# Designing an antibody Fv against a cupin type-2 domain-containing protein

The target is a cupin type-2 domain-containing protein from the Terrabacteria group.

Target sequence: MFVGKGEPTPVEMIPGIFRKTMSTTAGMMLCEMTLRSGTHVPAHSHPHEQIGYVVSGSLRLRIGSEERRLDPGDAYGIPGGVEHEAWAEADTVLVEVFHPQREDYR

Starting Fv, with heavy chain (HC) and light chain (LC) each numbered sequentially: VH: EVQLVESGGGLVQPGGSLRLSCAASGFTFSSYYMTWVRQAPGKGLEWVSYISPDGGFIYYADSVKGRFTISRDNSKNTLYLQMNSLRAEDTAVYYCARFVFGVREERKSVWGQGTLVTVSS VL: DIQMTQSPSSLSASVGDRVTITCQASQDISNRVNWYQQKPGKAPKLLIYDADNLQTGVPSRFSGSGSGTDFTFTISSLQPEDIATYYCQQDYNAVFTFGQGTKVEIK

A model of the two together, with the target as the first chain:
């Protein structure tokens, strides 16, 4: 199954964060996230494990007790149930994959 | 048919606590962002807090951060606001409201009729 | 916080008059302005979202325009039932803010 970049409709999850649910299989979901500079993703957790890759921009990410600044080309992995929190320090584009798929993101 | 009904307001002394409830009906409560907005007597509207459908994202206005806690029980279709360390400036009518981001045609804002909280010694 | 400054704070107009209310944001907020009507003793009602979109069921005499920092709300022909206080509101960031309100009365 193929998905063109213009086919998914962006969803504003909170002000300044837009999700495009690009592709979904039985066990995995790939999303493109666009974060406006200055946006704060508050501390939260979910059972889904999550990996990500910074396509452009700058992301400060806390995973549990560790915090790093991420630049384009950097990646991260968040185990299920681990609290995480993020700050977009510039207009930022991420690709994120969830396992299992997030039904609330469909 | 879509209804939001607030309860739990009343008179309380400074430093006291109150818990507000908002009972929702006529829509799939668990699918919507919910918010609290307040209006002091004779004043304008002030946003207080909102909470995502699953409770995963919560935001507070600076004026209430650390004192108020928003929560929801999706099995009871009820939104809550726990208000601690109340101050005279928290005196207001508190509205619960359903907010929707995104699709314009389905962007319907629904408000309750409000519940009055009076903080006075 | 993004401040929203409404003008005027109140106005009086005759039935049939064109009424204009302005709202200025303290920073560029794109088109992220909503307009609410609040009648005495009632909860607010959304009229306009994202600067210029009319909410379903709202009469066409209401309209909005603007982007960036300057926004305008217009009632093309004031009716007796339009007596209310009108608020602009931004949802550009997670800390929502309202203008101070504009009270509209009939002469």
């Amino acid at each position: 199954m193929f998905v063109g970049k213009g086919e998914p409709t962006p969803v504003e999850m909170i002000p300044g964060i837009f999700r495009k649910t690009m592709s979904t299989t039985a066990g995995m979901m790939l999303c493109e996230m666009t974060l406006r500079s200055g946006t704060h993703v508050p501390a939260h957790s979910h059972p889904h494990e999550q990996i990500g890759y910074v396509v452009s921009g700058s992301l400060r990410l806390r995973i549990g007790s560790e915090e790093r600044r991420l630049d384009p080309g950097d990646a991260y992995g968040i185990p299920g149930g681990v609290e995480h929190e993020a700050w977009a320090e510039a207009d930022t584009v991420l690709v994120e994959v969830f396992h299992p798929q997030r039904e609330d993101y469909r | 048919e879509v209804q939001l009904v607030e309860s739990g307001g009343g008179l309380v002394q400074p430093g006291g606590s109150l818990r507000l409830s908002c009972a929702a009906s006529g829509f799939t409560f668990s699918s919507y962002y919910m918010t609290w907005v307040r209006q002091a007597p004779g004043k304008g509207l002030e946003w207080v807090s909102y909470i995502s459908p699953d409770g995963g994202f919560i935001y507070y206005a600076d004026s209430v951060k650390g004192r108020f806690t928003i929560s929801r029980d999706n099995s009871k279709n009820t939104l809550y606001l726990q208000m601690n360390s109340l101050r005279a400036e928290d005196t207001a009518v508190y509205y619960c409201a359903r907010f929707v981001f995104g699709v314009r045609e389905e962007r319907k804002s629904v408000w309750g009729q409000g519940t009055l909280v009076t903080v006075s010694s | 916080d993004i401040q929203m400054t409404q003008s005027p704070s109140s106005l009086s107009a005759s039935v049939g008059d064109r009424v204009t209310i302005t709202c200025q944001a303290s920073q560029d907020i794109s088109n992220r302005v909503n307009w609410y009507q609040q009648k005495p003793g009632k909860a607010p009602k959304l009229l306009i979202y994202d600067a210029d979109n009319l909410q379903t069921g709202v009469p066409s005499r209401f309209s909005g325009s603007g982007s960036g920092t300057d926004f305008t709300f217009t009632i093309s022909s004031l009716q007796p039932e339009d007596i209310a206080t009108y608020y602009c509101q931004q949802d550009y960031n997670a800390v929502f803010t309202f203008g101070q309100g504009t009270k509209v009365e009939i002469k």

Every structure and outcome here is a computed prediction, not an experimental measurement.

## Trial 1: HC Y33S + HC F101L

HC Tyr33, in CDR-H1, lies against target Met13 and Ile14 and hydrogen-bonds to the Met13 backbone. HC Phe101, in CDR-H3, rests on target Pro15. The pair appears to impair predicted binding severely and is discarded. No reliable pose emerges. Both rings leave the same target segment at once, so their effects cannot be separated here.

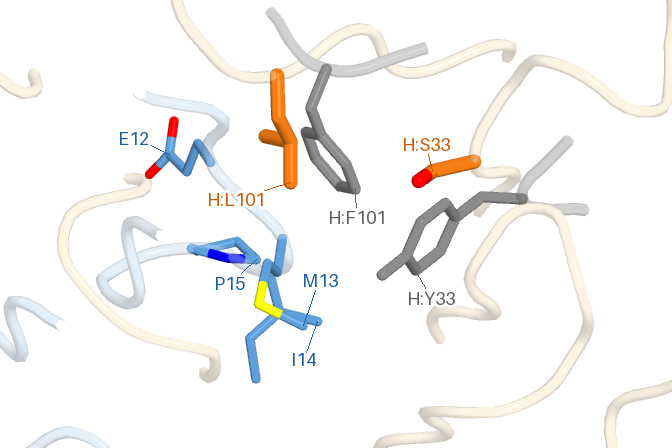
HC Y33S + HC F101L beside target Glu12, Met13, Ile14 and Pro15, with old side chains gray, new ones orange and target residues blue. Throughout, dashed lines are the polar contacts of just the one model drawn; a bond that most other predictions lack is treated as absent in the text.

## Trial 2: HC Y33L

HC Tyr33, the partner of target Met13 and Ile14, now changes alone. In silico, Y33L should lower affinity sharply, so tyrosine stays. The variant cannot be placed with confidence. Leucine is hydrophobic but has neither a flat ring nor a hydroxyl, which suggests that nonpolar character alone is insufficient.

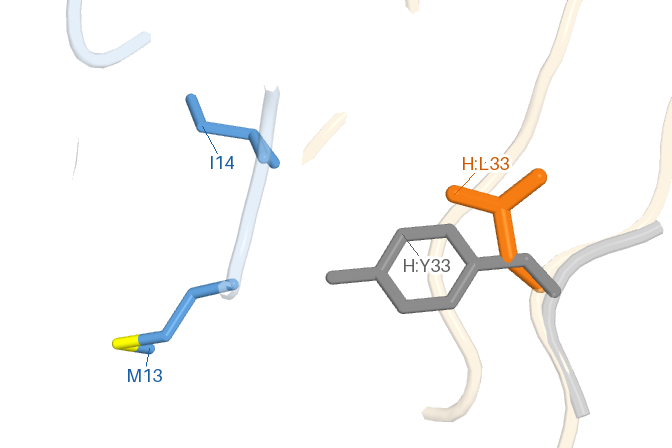
HC Y33L, overlaid on the earlier pose, with target Met13 and Ile14.

## Trial 3: HC I58E

HC Ile58, in CDR-H2, only grazes target Pro42. In the I58E variant, predicted recognition is far poorer, and the mutation is dropped. The binding mode becomes uncertain. So slight a contact does not explain the loss, though a charge here might unsettle the neighboring HC Phe57 and Tyr59.

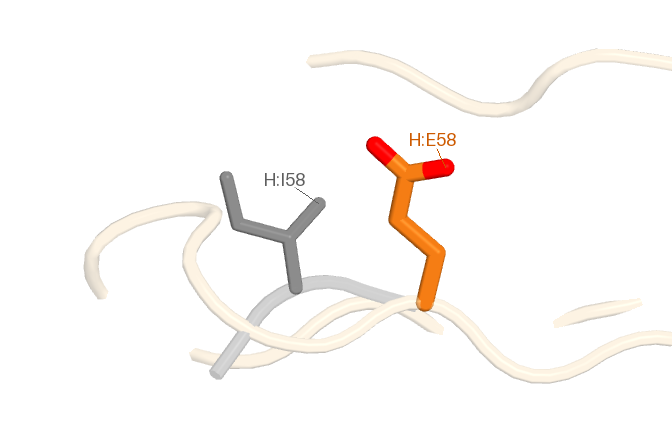
HC I58E, with no target residue near enough to draw.

## Trial 4: HC F57K

HC Phe57, in CDR-H2, sits against target Ile14, Val41, Pro42 and His44. Should the binder carry F57K, its affinity is predicted to fall steeply, so the working design is unchanged. No dependable complex is found. A flexible, charged lysine is probably a poor substitute for a ring on this largely nonpolar patch.

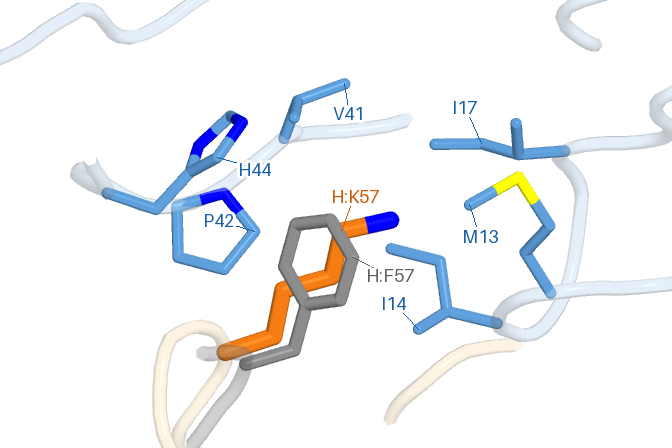
HC F57K, overlaid on the earlier pose, with target Met13, Ile14, Ile17, Val41, Pro42 and His44.

## Trial 5: HC F57N

The same ring, spanning target Ile14, Val41, Pro42 and His44, gives way to a small amide. One would expect the F57N variant to bind far more weakly than the working design, and it is set aside. The pose is again unresolved. Asparagine is neutral, so charge cannot account for both losses at this position; the missing ring is the likelier cause.

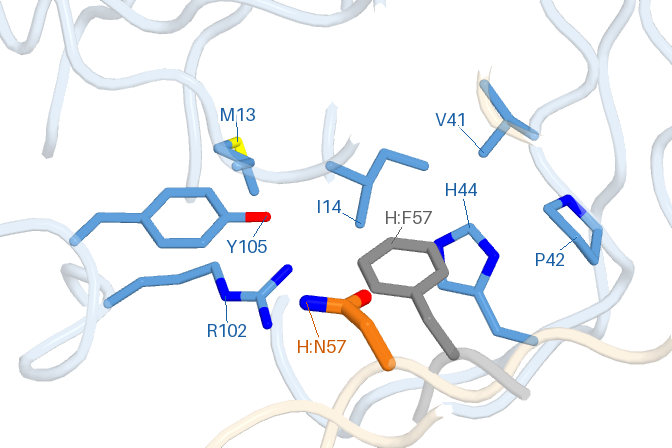
HC F57N with target Met13, Ile14, Val41, Pro42, His44, Arg102 and Tyr105.

## Trial 6: HC Y50L + HC G56D

In CDR-H2, HC Tyr50 brushes target Ile14 and Pro15, while HC Gly56 lightly touches target His44. The pair appears to improve predicted binding, and both mutations enter the working design.

HC Asp56 leans on target His44 and forms a salt bridge with target Arg102. HC Leu50 makes no consistent contact, while LC Ala94 newly meets target Pro15. The salt bridge is a plausible source of the gain, but removing the bulky tyrosine may also help.

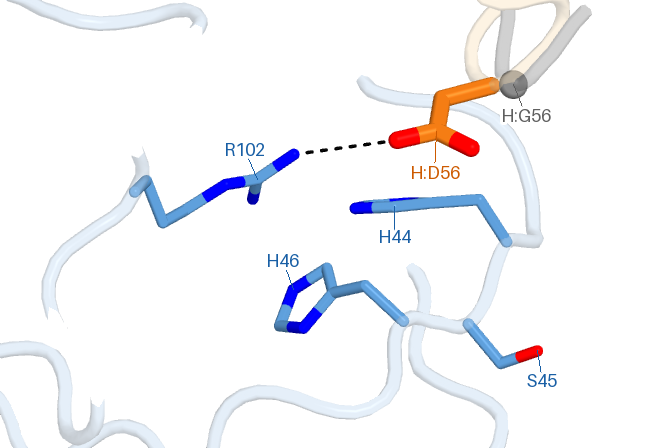
HC G56D with target His44, Ser45, His46 and Arg102.

## Trial 7: HC F57Y

In the new working design, HC Phe57 contacts target Met13, Ile14, Val41, Pro42 and His44. In silico, F57Y should leave affinity about the same, and phenylalanine is retained. Tyrosine touches the same residues. The ring seems to be what matters, with the hydroxyl tolerated but offering no evident benefit.

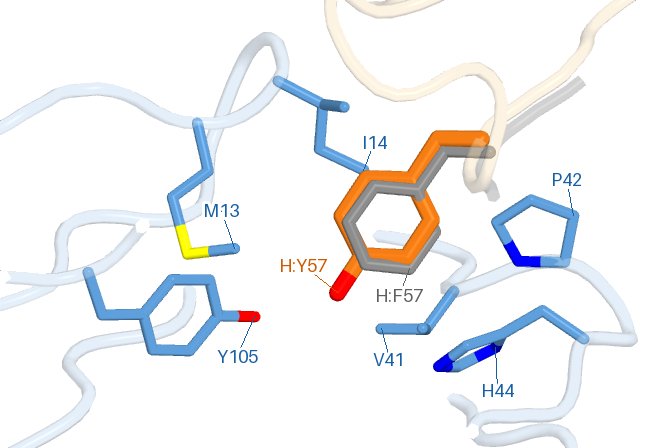
HC F57Y with target Met13, Ile14, Val41, Pro42, His44 and Tyr105.

## Trial 8: HC D56G + LC N93S

HC Asp56 lies against target His44 and pairs with target Arg102. LC Asn93, in CDR-L3, skims target Pro15 and Arg36. In this double variant, predicted recognition is much poorer, and neither mutation is kept.

HC Gly56 loses the salt bridge and only grazes target His44, whereas LC Ser93 keeps the same faint contacts. This supports a role for the aspartate without isolating it.

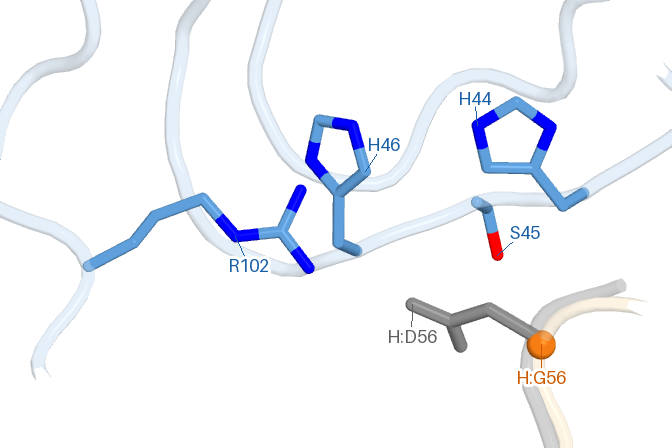
HC D56G with target His44, Ser45, His46 and Arg102.

## Trial 9: HC R104K

HC Arg104, in CDR-H3, has no lasting contact with the target. Should the binder carry R104K, its affinity is expected to hold roughly steady, so arginine remains. Lysine also stays clear of the target. Preserving the charge outside the interface presumably changes little.

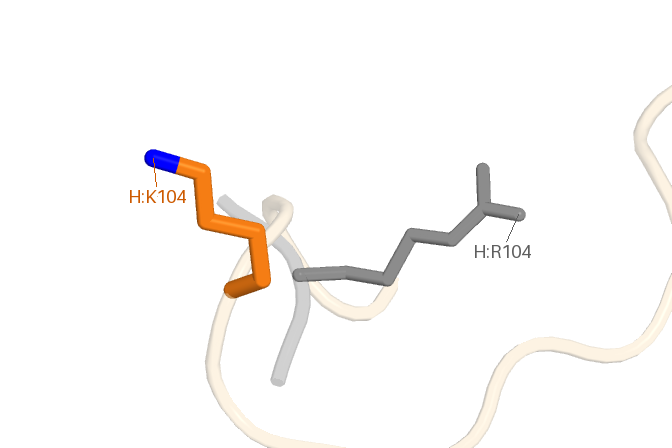
HC R104K, with no target residue within drawing range.

## Trial 10: HC F101N

HC Phe101 now lies along target Glu12, Met13, Ile14 and Pro15. One would expect the F101N variant to bind much more tightly than the working design, which it replaces.

HC Asn101 touches only target Glu12, and the surrounding interface shifts. HC Tyr33 gains target Glu12 and Pro15 but loses its hydrogen bond to the Met13 backbone, and HC Leu50 reaches target Ile14. LC Arg32 no longer sits near the like-charged target Arg36, while LC Tyr92 gives up a hydrogen bond to that arginine but keeps the one from its backbone. Perhaps the phenyl ring crowds this segment, and a smaller polar residue lets its neighbors settle. A residue with broad contacts is not necessarily the best occupant of its position.

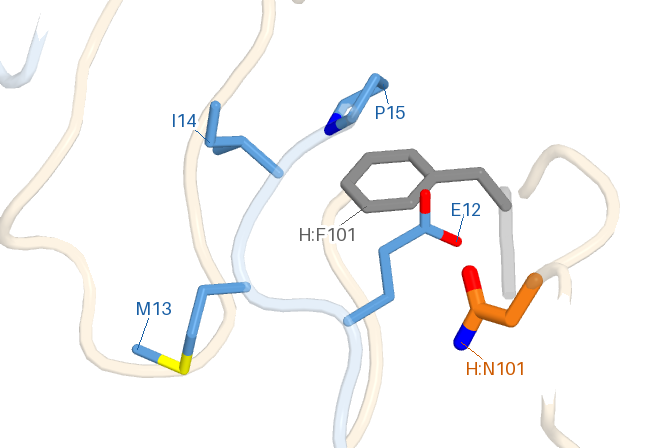
HC F101N with target Glu12, Met13, Ile14 and Pro15.

## Trial 11: HC S52D + LC R32V

HC Ser52, in CDR-H2, brushes target Met13 and Ile14. LC Arg32, in CDR-L1, starts out salt-bridged to target Glu12 but by now only grazes it. The pair appears to impair predicted binding greatly and is rejected. No trustworthy pose results. A carboxylate beside nonpolar side chains may be costly, as may losing a positive charge near a glutamate.

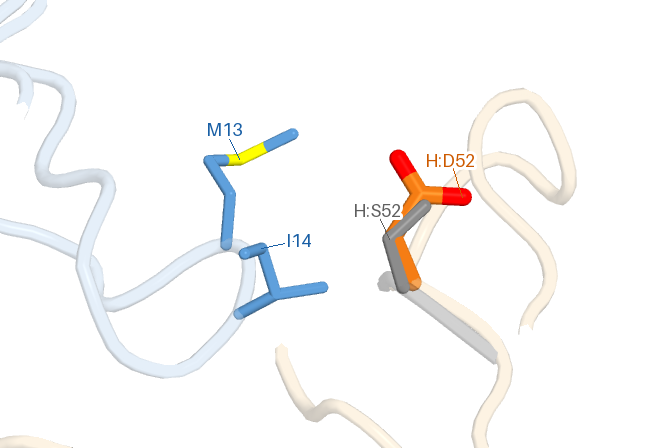
HC S52D, overlaid on the earlier pose, with target Met13 and Ile14.

## Trial 12: HC D54Y + HC Y59R

HC Asp54, in CDR-H2, forms a salt bridge with target Arg102 and both touches and hydrogen-bonds to target Tyr105. HC Tyr59 rests on target Ile14 and Pro42 and hydrogen-bonds to the target His40 backbone. In silico, the pair should lower affinity markedly, and it is not adopted. The complex is left ill-defined. Removing a charge pair or putting arginine on a nonpolar surface could each be responsible.

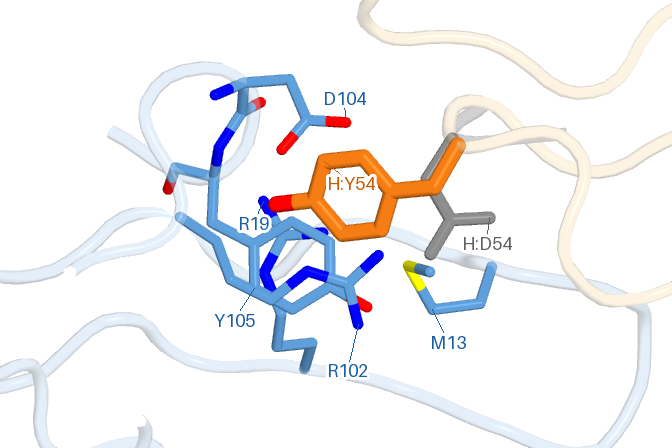
HC D54Y, overlaid on the earlier pose, with target Met13, Arg19, Arg102, Asp104 and Tyr105.

## Trial 13: HC Y59M + LC N93G

HC Tyr59 engages target Ile14, Pro42 and the His40 backbone, while LC Asn93 only skims target Pro15 and Arg36. In this variant, predicted recognition is far poorer, and the working design stands. No clear pose is obtained. Methionine lacks the ring and hydroxyl of tyrosine, but glycine might also loosen CDR-L3.

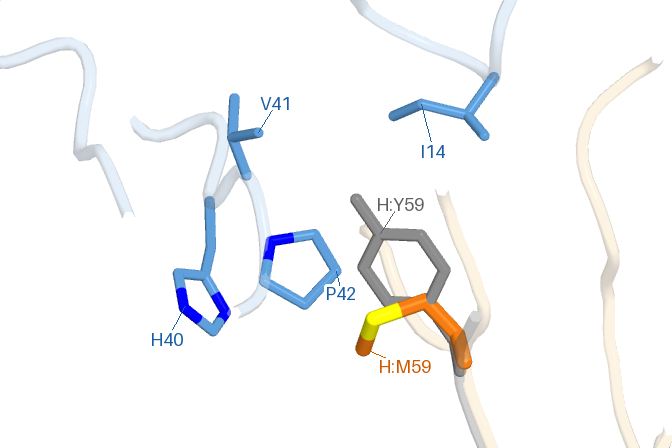
HC Y59M, overlaid on the earlier pose, with target Ile14, His40, Val41 and Pro42.

## Trial 14: HC Y59H + LC Y92F

HC Tyr59, on target Ile14, Pro42 and His40, changes alongside LC Tyr92, a CDR-L3 residue that lies against target Arg36 and hydrogen-bonds to it through its own backbone. Should the binder carry both mutations, its affinity is predicted to drop sharply, so both tyrosines stay.

The variant has no convincing placement. Phenylalanine could in principle preserve the ring contact and backbone bond, so suspicion falls on the shorter histidine, although neither mutation is tested alone.

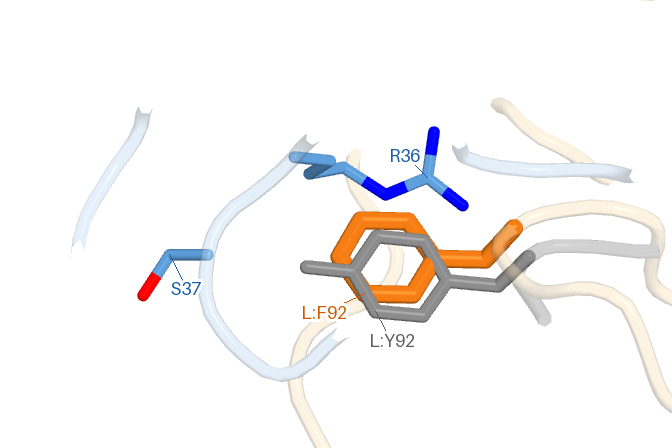
LC Y92F, overlaid on the earlier pose, with target Arg36 and Ser37.

## Trial 15: HC F57L + LC D91E

HC Phe57 covers target Met13, Ile14, Ile17, Val41, Pro42 and His44. LC Asp91, in CDR-L3, makes only glancing contact with target Pro15 and Arg36. One would expect this variant to bind far more weakly than the working design, and it is discarded. Its pose is uncertain. The loss fits a need for a ring at HC position 57, but the longer glutamate may contribute.

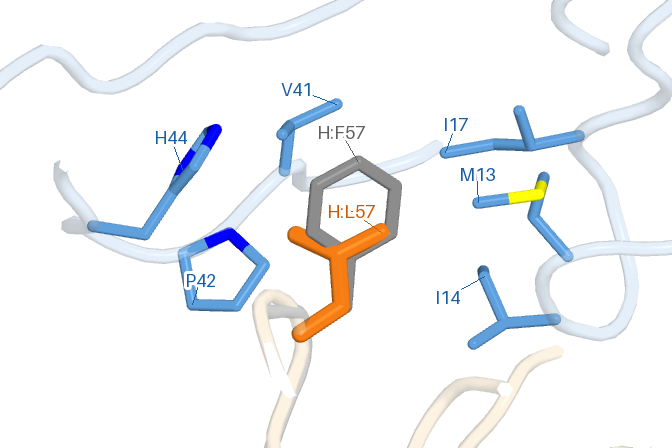
HC F57L, overlaid on the earlier pose, with target Met13, Ile14, Ile17, Val41, Pro42 and His44.

## The resulting design

The best design comes from trial 10 and carries HC Y50L + HC G56D + HC F101N. Its interface is modelled with confidence, and it is predicted to bind far better than the starting Fv.

Final sequence: VH: EVQLVESGGGLVQPGGSLRLSCAASGFTFSSYYMTWVRQAPGKGLEWVSLISPDGDFIYYADSVKGRFTISRDNSKNTLYLQMNSLRAEDTAVYYCARFVNGVREERKSVWGQGTLVTVSS VL: DIQMTQSPSSLSASVGDRVTITCQASQDISNRVNWYQQKPGKAPKLLIYDADNLQTGVPSRFSGSGSGTDFTFTISSLQPEDIATYYCQQDYNAVFTFGQGTKVEIK

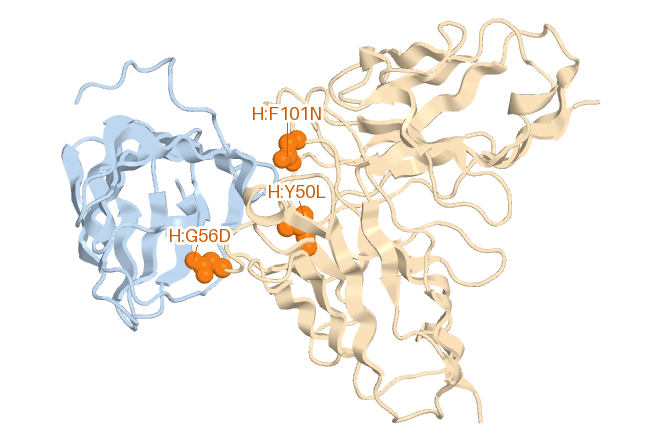
The whole final complex, with the target pale blue, the binder pale orange and side chains that differ from the start as orange spheres.

## What the target wants from a binder

The predictions favor aromatic side chains over the largely nonpolar surface formed by target Met13, Ile14, Pro15, Val41 and Pro42. HC position 57 accepts phenylalanine or tyrosine, and HC position 33 prefers tyrosine to leucine. HC Tyr59 adds a hydrogen bond to the target His40 backbone and seems worth keeping, although it is only ever changed alongside another residue.

Around this core, the favored design sets HC Asp54 and Asp56 against target Arg102. Beside target Glu12, HC position 101 does much better with asparagine than phenylalanine, and the HC Gly102 backbone supplies a hydrogen bond. HC Leu50 and LC Ala94 meet target Ile14, LC Phe96 covers target Pro15, and LC Tyr92 holds target Arg36.

The predictions argue against removing the rings at HC positions 33 and 57, restoring phenylalanine at HC position 101, or placing glutamate at HC position 58. On the weaker evidence of paired mutations, they also discourage replacing HC Tyr59, giving up either aspartate facing target Arg102, or adding an acid at HC position 52.